The target is fucolectin tachylectin-4 pentraxin-1 domain-containing protein.

Target sequence: NVAMRGKATQSTIYNEEGDNLGIAMNGIDGNHNSNYFLGSCTHTAIENNPWWRVDLLDVYRISRIVITNRSDKGSERLNGAEIRIGNSLNNNGNGNPKCGTVTSVKQTMEFQCNSMTGRYVNVYLPGNQKILHLCEVEVFGTLV

Starting antibody Fv, with heavy and light chains each numbered sequentially: VH: QVQLQESGPGLVKPSQTLSLTCSFSGFSFSSNHELVGWIRQPSGKGLEWLAYIDFIDDKYYNPSLKSRLTISKDTSKNQVSLKITSVTAADTAVYFCARDYRQYVDYWGQGTLVTVSS VL: DIQMTQSTSSLSASVGDRVTITCRASQRIDNGLAWYQQKPGKAVKLLIYYTNKLHSGVPSRFSGSGSGTDYTLTISSLQQEDFATYFCQQSVGDVVTFGQGTKLEIK

In silico complex, binder last:
Amino acid sequence: NVAMRGKATQSTIYNEEGDNLGIAMNGIDGNHNSNYFLGSCTHTAIENNPWWRVDLLDVYRISRIVITNRSDKGSERLNGAEIRIGNSLNNNGNGNPKCGTVTSVKQTMEFQCNSMTGRYVNVYLPGNQKILHLCEVEVFGTLV
Amino acid sequence: QVQLQESGPGLVKPSQTLSLTCSFSGFSFSSNHELVGWIRQPSGKGLEWLAYIDFIDDKYYNPSLKSRLTISKDTSKNQVSLKITSVTAADTAVYFCARDYRQYVDYWGQGTLVTVSS
Amino acid sequence: DIQMTQSTSSLSASVGDRVTITCRASQRIDNGLAWYQQKPGKAVKLLIYYTNKLHSGVPSRFSGSGSGTDYTLTISSLQQEDFATYFCQQSVGDVVTFGQGTKLEIK
């Protein structure tokens, strides 16, 4: 899993109660606990077109991506999310080529990316008044 | 001082629609970590969750009953309502309004008995 | 759906006894488990959340433990006011299920 060495960012952080539980690095910390309140998921604010991104720090040839969904609330919120892989930060990386789209949410979802190359992996949820939360994003690939 | 108060018909005939209203106070229903909804308990039996709604209008239903349930809210009145269609004697229960905060029900209403009888 | 099983439906005990009530999940629930107390004519009351966290105002004689599929509620020294029915609850996958309840009766 090459994502664990990377740096994560996200569009916003939900912090209404000051607990700061949902930081972007939770998506790559190796903790697959899918209960948000136990401290291992990301969480954006309620916003239009939220996104999460990992910078892999080098260009990788990516075979597959595994996403662990939140289990305690809002599991259907991930429906329609796009997995984007590429080298551009235009539109925060959300315009990079698409590896896949979440069409049937599960607790763990795997996407075959067919050796797409990129430095940036985005999970992008288009739409108005959306919330994005991810409990783990694993990226499997080889250094180019 | 969170309070939840159930209002219901008491008696409903089979095949009719059961309508319940929960009026709440002591919180603003503005946190993404809040859910308000309904749990029922037939006499002498366990608790059965029915539905939750959150402040952004996401709805969560018990899958075994989903086709008969409709939850809604009126935030201007601090109310959450549930409809159950096509009721039978199996729907006779005490119905509790519940607030789930951060995954656990921290406040329950006193409950209102609904009897389905011809 | 994840079924929650409380294998004991009724349990008799005396004031001062140590009491343990068990709850088993049909699959792993990652410690997201709560315990509730119900007395006739009273509102249902949260005791324990996240497996072992004591809710505000709950006496310290109550404790919770467990992981994976097996969870327990313990009352270290039973008091007269603790005779009630106890339910466990989980909510994995946006579906809430309760155990059947364990009624704690005076011996």
């Amino acid at each position: 899993n090459v994502a664990m060495r990377g740096k994560a960012t996200q569009s916003t952080i939900y912090n209404e109660e000051g607990d700061n539980l949902g930081i972007a690095m939770n998506g790559i910390d190796g903790n697959h606990n899918s209960n948000y309140f136990l401290g291992s998921c990301t969480h954006t604010a309620i916003e239009n077109n939220p996104w999460w991104r990992v910078d892999l720090l080098d260009v990788y040839r990516i075979s597959r991506i595994v996403i662990t969904n939140r289990s305690d609330k809002g599991s259907e919120r991930l429906n329609g999310a796009e997995i984007r892989i590429g080298n551009s930060l235009n539109n925060n990386g959300n315009g990079n080529p698409k590896c896949g789209t979440v069409t049937s949410v599960k607790q763990t979802m795997e996407f075959q990316c067919n050796s797409m190359t990129g430095r940036y992996v985005n999970v992008y949820l288009p739409g108005n008044q959306k919330i994005l939360h991810l409990c783990e994003v694993e990226v499997f690939g080889t250094l180019v | 001082q969170v309070q939840l108060q159930e209002s219901g018909p008491g008696l409903v005939k089979p095949s009719q629609t059961l309508s319940l209203t929960c009026s709440f106070s002591g919180f603003s229903f503005s946190s993404n970590h809040e859910l308000v909804g309904w749990i029922r308990q037939p006499s002498g039996k366990g608790l059965e969750w029915l539905a939750y709604i959150d402040f952004i209008d996401d709805k969560y239903y018990n899958p075994s009953l989903k086709s008969r349930l409709t939850i809604s809210k009126d935030t201007s009145k601090n109310q959450v309502s549930l409809k159950i269609t096509s009721v039978t004697a199996a729907d006779t229960a005490v119905y509790f309004c519940a607030r789930d905060y951060r995954q656990y029900v921290d406040y329950w209403g006193q409950g209102t008995l609904v009897t389905v009888s011809s | 759906d994840i079924q929650m099983t409380q294998s004991t439906s009724s349990l008799s005990a005396s004031v001062g006894d140590r009491v343990t009530i068990t709850c088993r999940a049909s699959q792993r629930i990652d410690n997201g488990l709560a315990w509730y107390q119900q007395k006739p004519g009273k509102a249902v009351k949260l005791l324990i959340y996240y497996t072992n966290k004591l809710h505000s105002g709950v006496p310290s004689r109550f404790s919770g433990s467990g992981s994976g599929t097996d969870y327990t509620l313990t009352i270290s020294s039973l008091q007269q006011e603790d005779f009630a029915t106890y339910f466990c609850q989980q909510s994995v996958g946006d579906v809430v299920t309760f155990g059947q309840g364990t009624k704690l009766e005076i011996k």

Every structure and effect on binding reported here comes from computation, not experiment.

The first design, heavy p.Tyr101Asn in CDR-H3, is predicted to diminish binding sharply relative to the starting baseline. The tyrosine hydrogen-bonds to target Glu17, which the shorter asparagine may not reach. The variant cannot be placed reliably on the target, so its contacts are unknown.

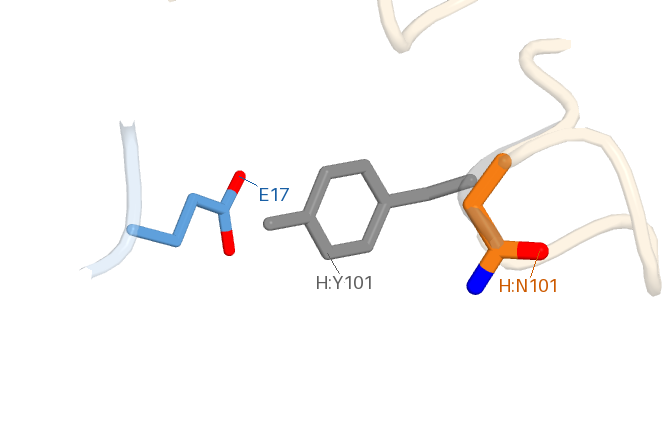
Heavy p.Tyr101Asn is overlaid on the baseline pose near target Glu17, with the old side chain gray, the new one orange and target residues blue. Only one of the repeated predictions is pictured each time, with dashes for its possible hydrogen bonds; only those that persist from model to model count as bonds in the text.

With heavy p.His33Trp/p.Arg102Trp, predicted binding is greatly reduced. In the baseline, the CDR-H1 histidine rests against target Tyr14, Tyr36 and Phe37, while the CDR-H3 arginine forms a salt bridge with target Asp19 and also touches Phe37. No dependable pose emerges, and the effects of the two bulky rings cannot be separated.

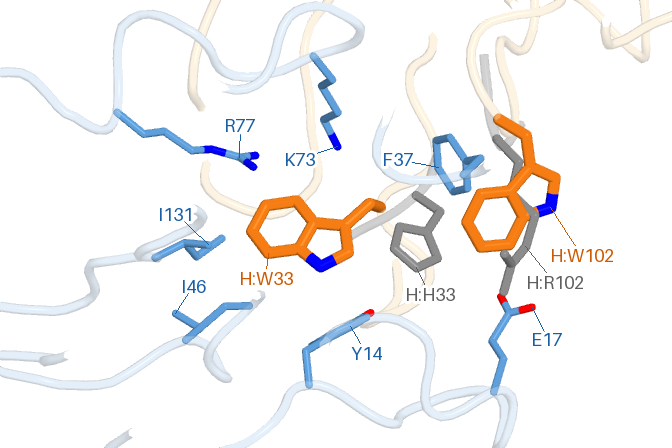
Heavy p.His33Trp/p.Arg102Trp is overlaid on the baseline pose, with target residues including Tyr14 and Phe37.

Heavy p.Arg102Phe alone is also predicted to diminish binding greatly. Its pose is uncertain, but a neutral ring cannot preserve the salt bridge to target Asp19, a plausible cause of the loss.

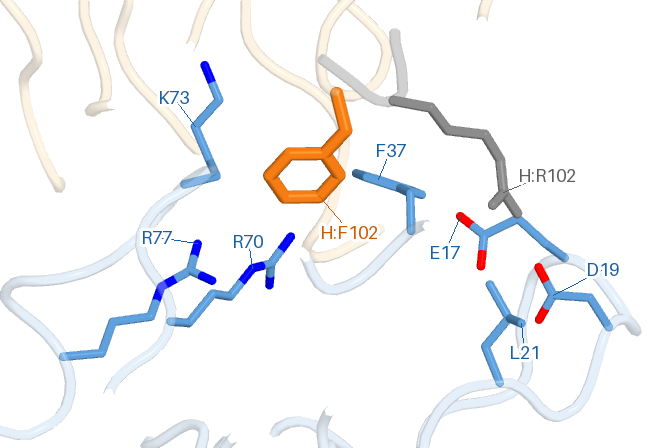
Heavy p.Arg102Phe appears with target residues including Asp19, Leu21 and Phe37.

For heavy p.Leu35Asp in CDR-H1, predicted binding is reduced. The leucine lies against target Lys73. Aspartate could in principle pair with that lysine, but no reliable pose supports this, and removing water from a new charge may cost more than it returns.

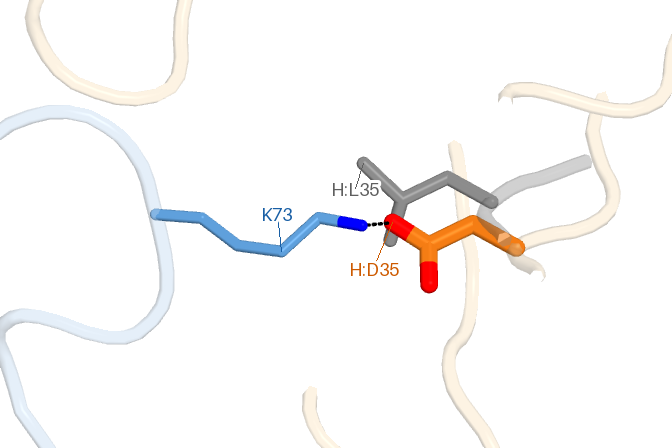
Heavy p.Leu35Asp is shown beside target Lys73.

Heavy p.Asn32Arg, also in CDR-H1, strongly reduces predicted binding. The asparagine sits against target Tyr14 and hydrogen-bonds to target His43 and Arg77. A long cation may be crowded here or repelled by Arg77, although the new geometry is unresolved.

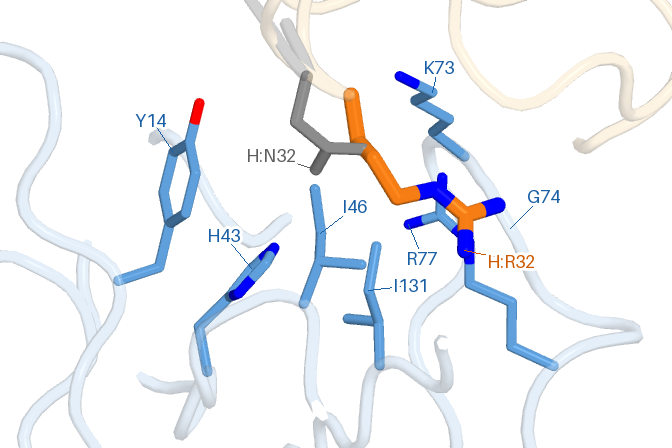
Heavy p.Asn32Arg is overlaid on the baseline pose, with target residues including Tyr14, His43 and Arg77.

The combination heavy p.Asp58Tyr/p.Arg102Trp is predicted to diminish binding severely. It removes the salt bridges from CDR-H2 to target Arg77 and from CDR-H3 to target Asp19. Either loss could contribute, and there is no trustworthy model of what the rings do instead.

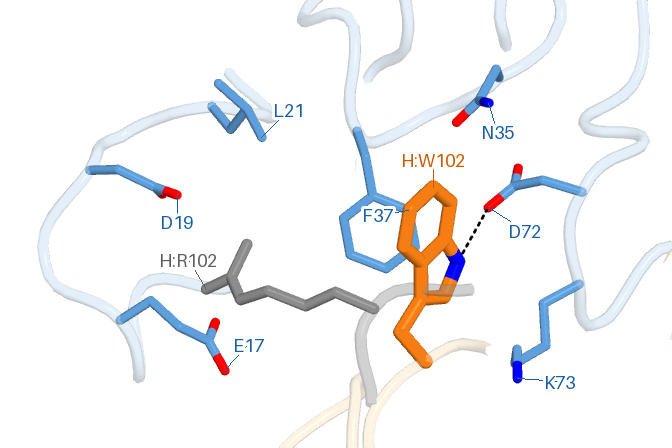
Heavy p.Arg102Trp appears with target residues including Asp19 and Phe37.

With heavy p.Arg102Ile, predicted binding is again greatly reduced, and the pose is uncertain. An aliphatic side chain substitutes no better than an aromatic one, suggesting that nonpolar surface near target Phe37 cannot replace arginine's charge and reach.

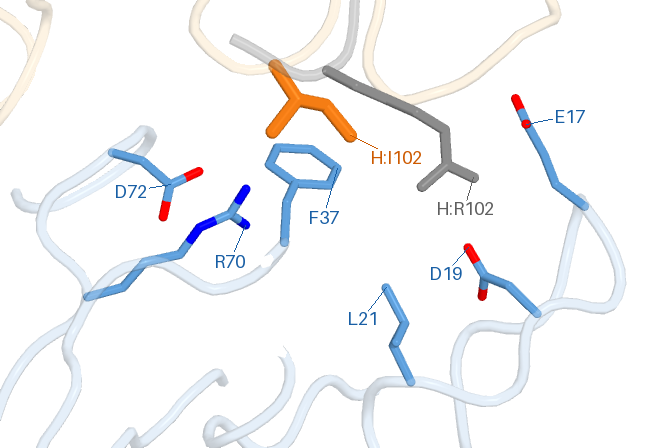
Heavy p.Arg102Ile is overlaid on the baseline pose, with target residues including Asp19 and Phe37.

Heavy p.Ser30Gly in CDR-H1 reduces predicted binding. The serine has no persistent target contact and the variant has no reliable pose, so contacts do not explain the result. Glycine may make the loop too flexible.

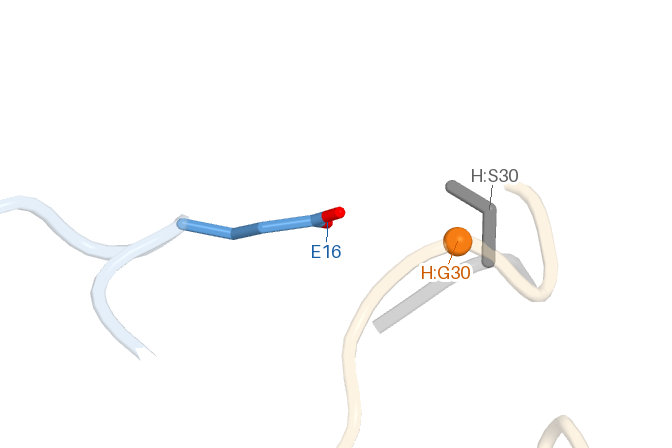
Heavy p.Ser30Gly is shown with target Glu16.

In CDR-L3, light p.Gly93Leu/p.Asp94Asn is predicted to diminish binding. The glycine makes a main-chain hydrogen bond with target Ser71, and the aspartate hydrogen-bonds to the backbone of target Lys73, Gly74 and Ser75. Leucine may distort the loop, or neutral asparagine may hold that backbone less well; the uncertain pose leaves both possibilities open.

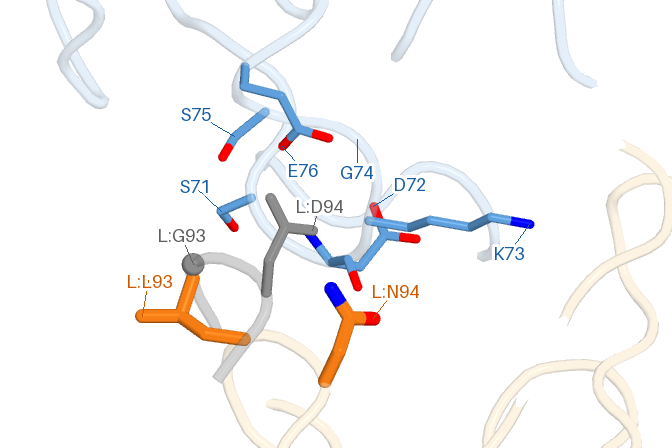
Light p.Gly93Leu/p.Asp94Asn is shown with target Ser71 through Glu76.

For heavy p.Asp54Trp in CDR-H2, predicted binding is sharply reduced. The aspartate forms salt bridges with target Lys73 and Arg77. The variant cannot be positioned with confidence, but a large neutral ring probably suits this basic patch poorly. No edit so far is retained.

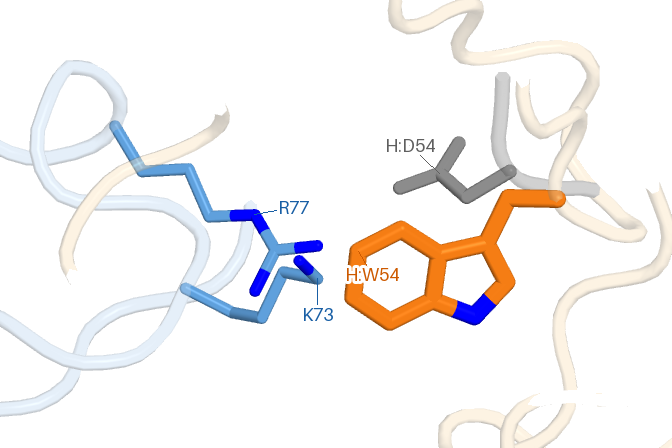
Heavy p.Asp54Trp is shown with target Lys73 and Arg77.

Heavy p.Asn32Leu is predicted to boost binding greatly, and this design becomes the baseline. Leucine gives up the hydrogen bonds to target His43 and Arg77 but keeps the main-chain bonds to target Tyr14 and Lys73, and now nestles against target Ile46 and Ile131 as well as Tyr14. Elsewhere, heavy Tyr101 switches its hydrogen bond from target Glu17 to Glu16. Together with the arginine result, this suggests a largely hydrophobic pocket in which nonpolar fit is worth more than the original polar bonds.

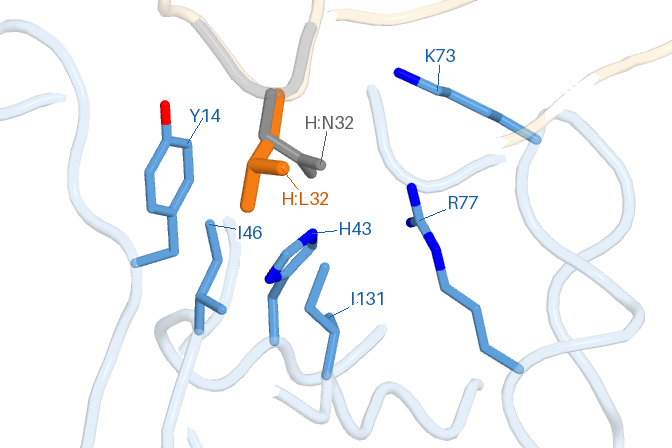
Heavy p.Asn32Leu appears with target residues including Tyr14, Ile46 and Ile131.

On this baseline, heavy p.Tyr60Pro/p.Arg102Trp reduces predicted binding and is discarded. Proline in CDR-H2 loses the tyrosine's contact with target Lys73. Tryptophan lies against target Asp19, Leu21 and Phe37 but supplies no salt bridge, and heavy Asp58 comes close to the like-charged target Glu76. The result fits a preference for arginine at heavy position 102, although the proline may share responsibility.

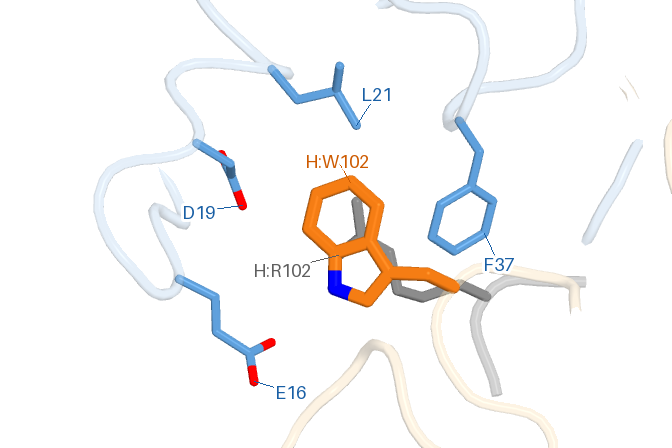
Heavy p.Arg102Trp is shown with target Glu16, Asp19, Leu21 and Phe37.

With light p.Val92Tyr in CDR-L3, predicted binding is improved, and the edit joins the baseline. Valine only grazes target Ser71, whereas tyrosine lies against target Asn35 and Leu38. The backbones of light Ser91 and Tyr92 now hydrogen-bond to target Asn35, and light Asp30 bonds to target Asn33, while light Tyr50 leaves target Phe37 and light Gly93 leaves target Ser71. The same backbone bonds to Asn35 appear in the preceding design, so the ring's added packing is the likelier source of the gain.

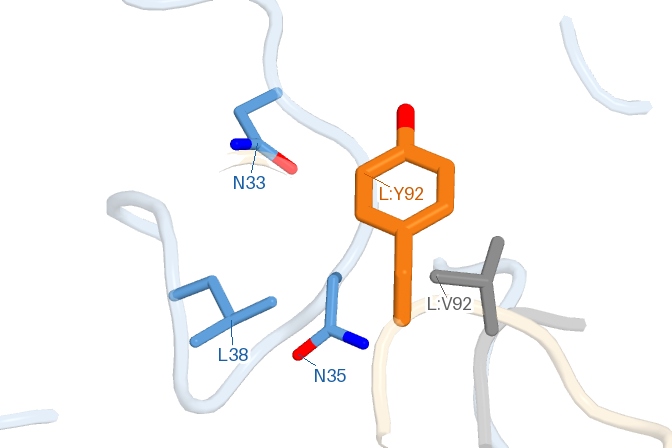
Light p.Val92Tyr is shown with target Asn33, Asn35 and Leu38, with the previous binder overlaid on the new pose.

The design heavy p.Gln103Asn/light p.Asp30Tyr is predicted to boost binding, and both edits are carried forward. In CDR-H3, the shorter amide stays against target Phe37 and trades a hydrogen bond to target Asn35 for bonds to target Asp72 and Lys73. In CDR-L1, tyrosine loses the aspartate's bond to target Asn33 and only brushes that residue and target Leu38. Heavy Tyr60 also gains a bond to the backbone of target Gly74. The new polar contacts may explain the gain, but neither edit is tested alone.

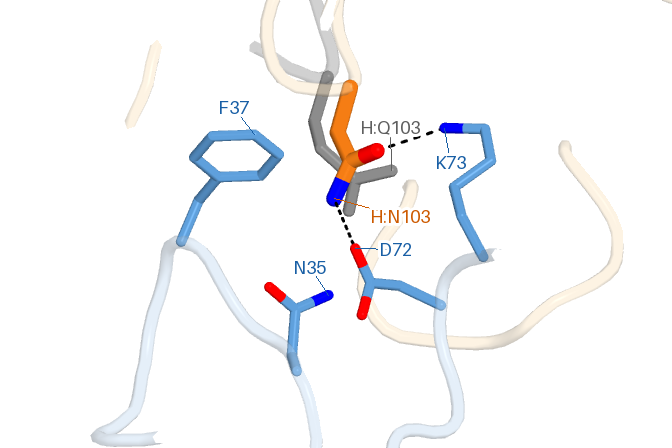
Heavy p.Gln103Asn is shown with target Asn35, Phe37, Asp72 and Lys73.

For light p.Ile29Met in CDR-L1, predicted binding is reduced, and the baseline stands. Isoleucine makes marginal contact with target Leu38, while methionine has no lasting partner. Hydrogen bonds from heavy Asn103 to target Lys73 and from light Ser91 to target Asn35 disappear as others form, so the effect is probably indirect, perhaps through altered loop packing.

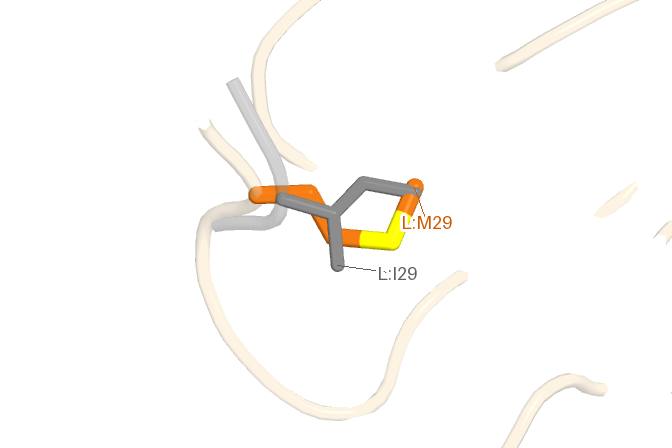
Light p.Ile29Met is shown with the previous binder overlaid on the new pose and no target residue close enough to draw.

Heavy p.Ser31Lys/p.Phe55Leu leaves predicted binding essentially unchanged and is not adopted. In CDR-H1, lysine replaces a hydrogen bond to target Glu16 with packing there and a salt bridge to target Glu17. In CDR-H2, leucine scarcely reaches target Ile46, which the phenylalanine covers, and heavy Leu32 loses contact with that residue too. The added charge pair and lost packing may offset each other.

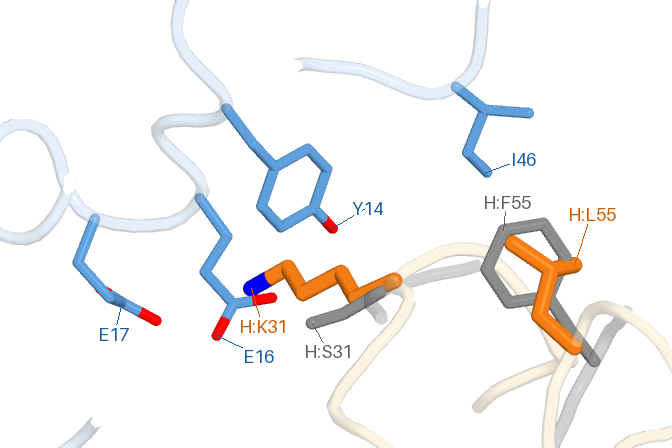
Heavy p.Ser31Lys/p.Phe55Leu is shown with target Tyr14, Glu16, Glu17 and Ile46.

The best design overall carries heavy p.Asn32Leu/p.Gln103Asn and light p.Asp30Tyr/p.Val92Tyr. Its interface is modelled with confidence, and its predicted binding is greatly improved over the start.

Final sequence: VH: QVQLQESGPGLVKPSQTLSLTCSFSGFSFSSLHELVGWIRQPSGKGLEWLAYIDFIDDKYYNPSLKSRLTISKDTSKNQVSLKITSVTAADTAVYFCARDYRNYVDYWGQGTLVTVSS VL: DIQMTQSTSSLSASVGDRVTITCRASQRIYNGLAWYQQKPGKAVKLLIYYTNKLHSGVPSRFSGSGSGTDYTLTISSLQQEDFATYFCQQSYGDVVTFGQGTKLEIK

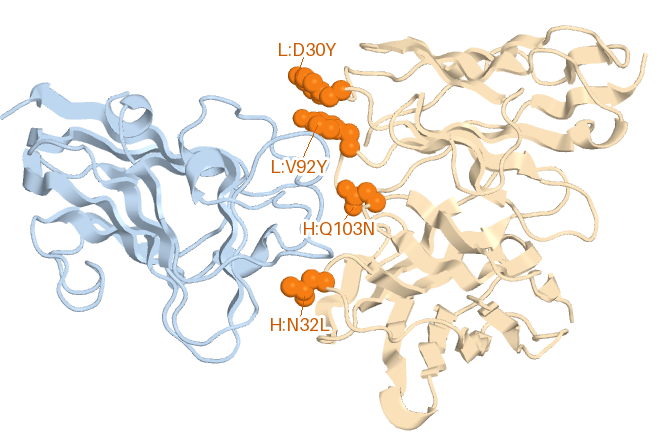
The final complex is shown with the target pale blue, the binder pale orange and the side chains that differ from the start as orange spheres.

The predictions favor hydrophobic contacts supported by complementary charges. Leucine at heavy position 32, against target Tyr14, Ile46 and Ile131, gives the clearest gain. Heavy His33 and Phe55 add packing nearby, and light Tyr92 extends the interface over target Asn35 and Leu38. Heavy Arg102 meets target Glu16 and Asp19, heavy Asp54 and Asp58 meet target Arg77, and heavy Asp100 meets target Lys73. Heavy Tyr101 hydrogen-bonds to target Glu16, and the short amide of heavy Asn103 to target Asp72 and Lys73, although the benefit of Asn103 is seen only alongside light Tyr30. The predictions disfavor replacing heavy Arg102 or Asp54 with hydrophobic residues, shortening heavy Tyr101 to asparagine, and placing arginine at heavy position 32 or aspartate at heavy position 35. They also favor keeping heavy Ser30 and light Ile29, which may support their loops despite making little or no contact with the target.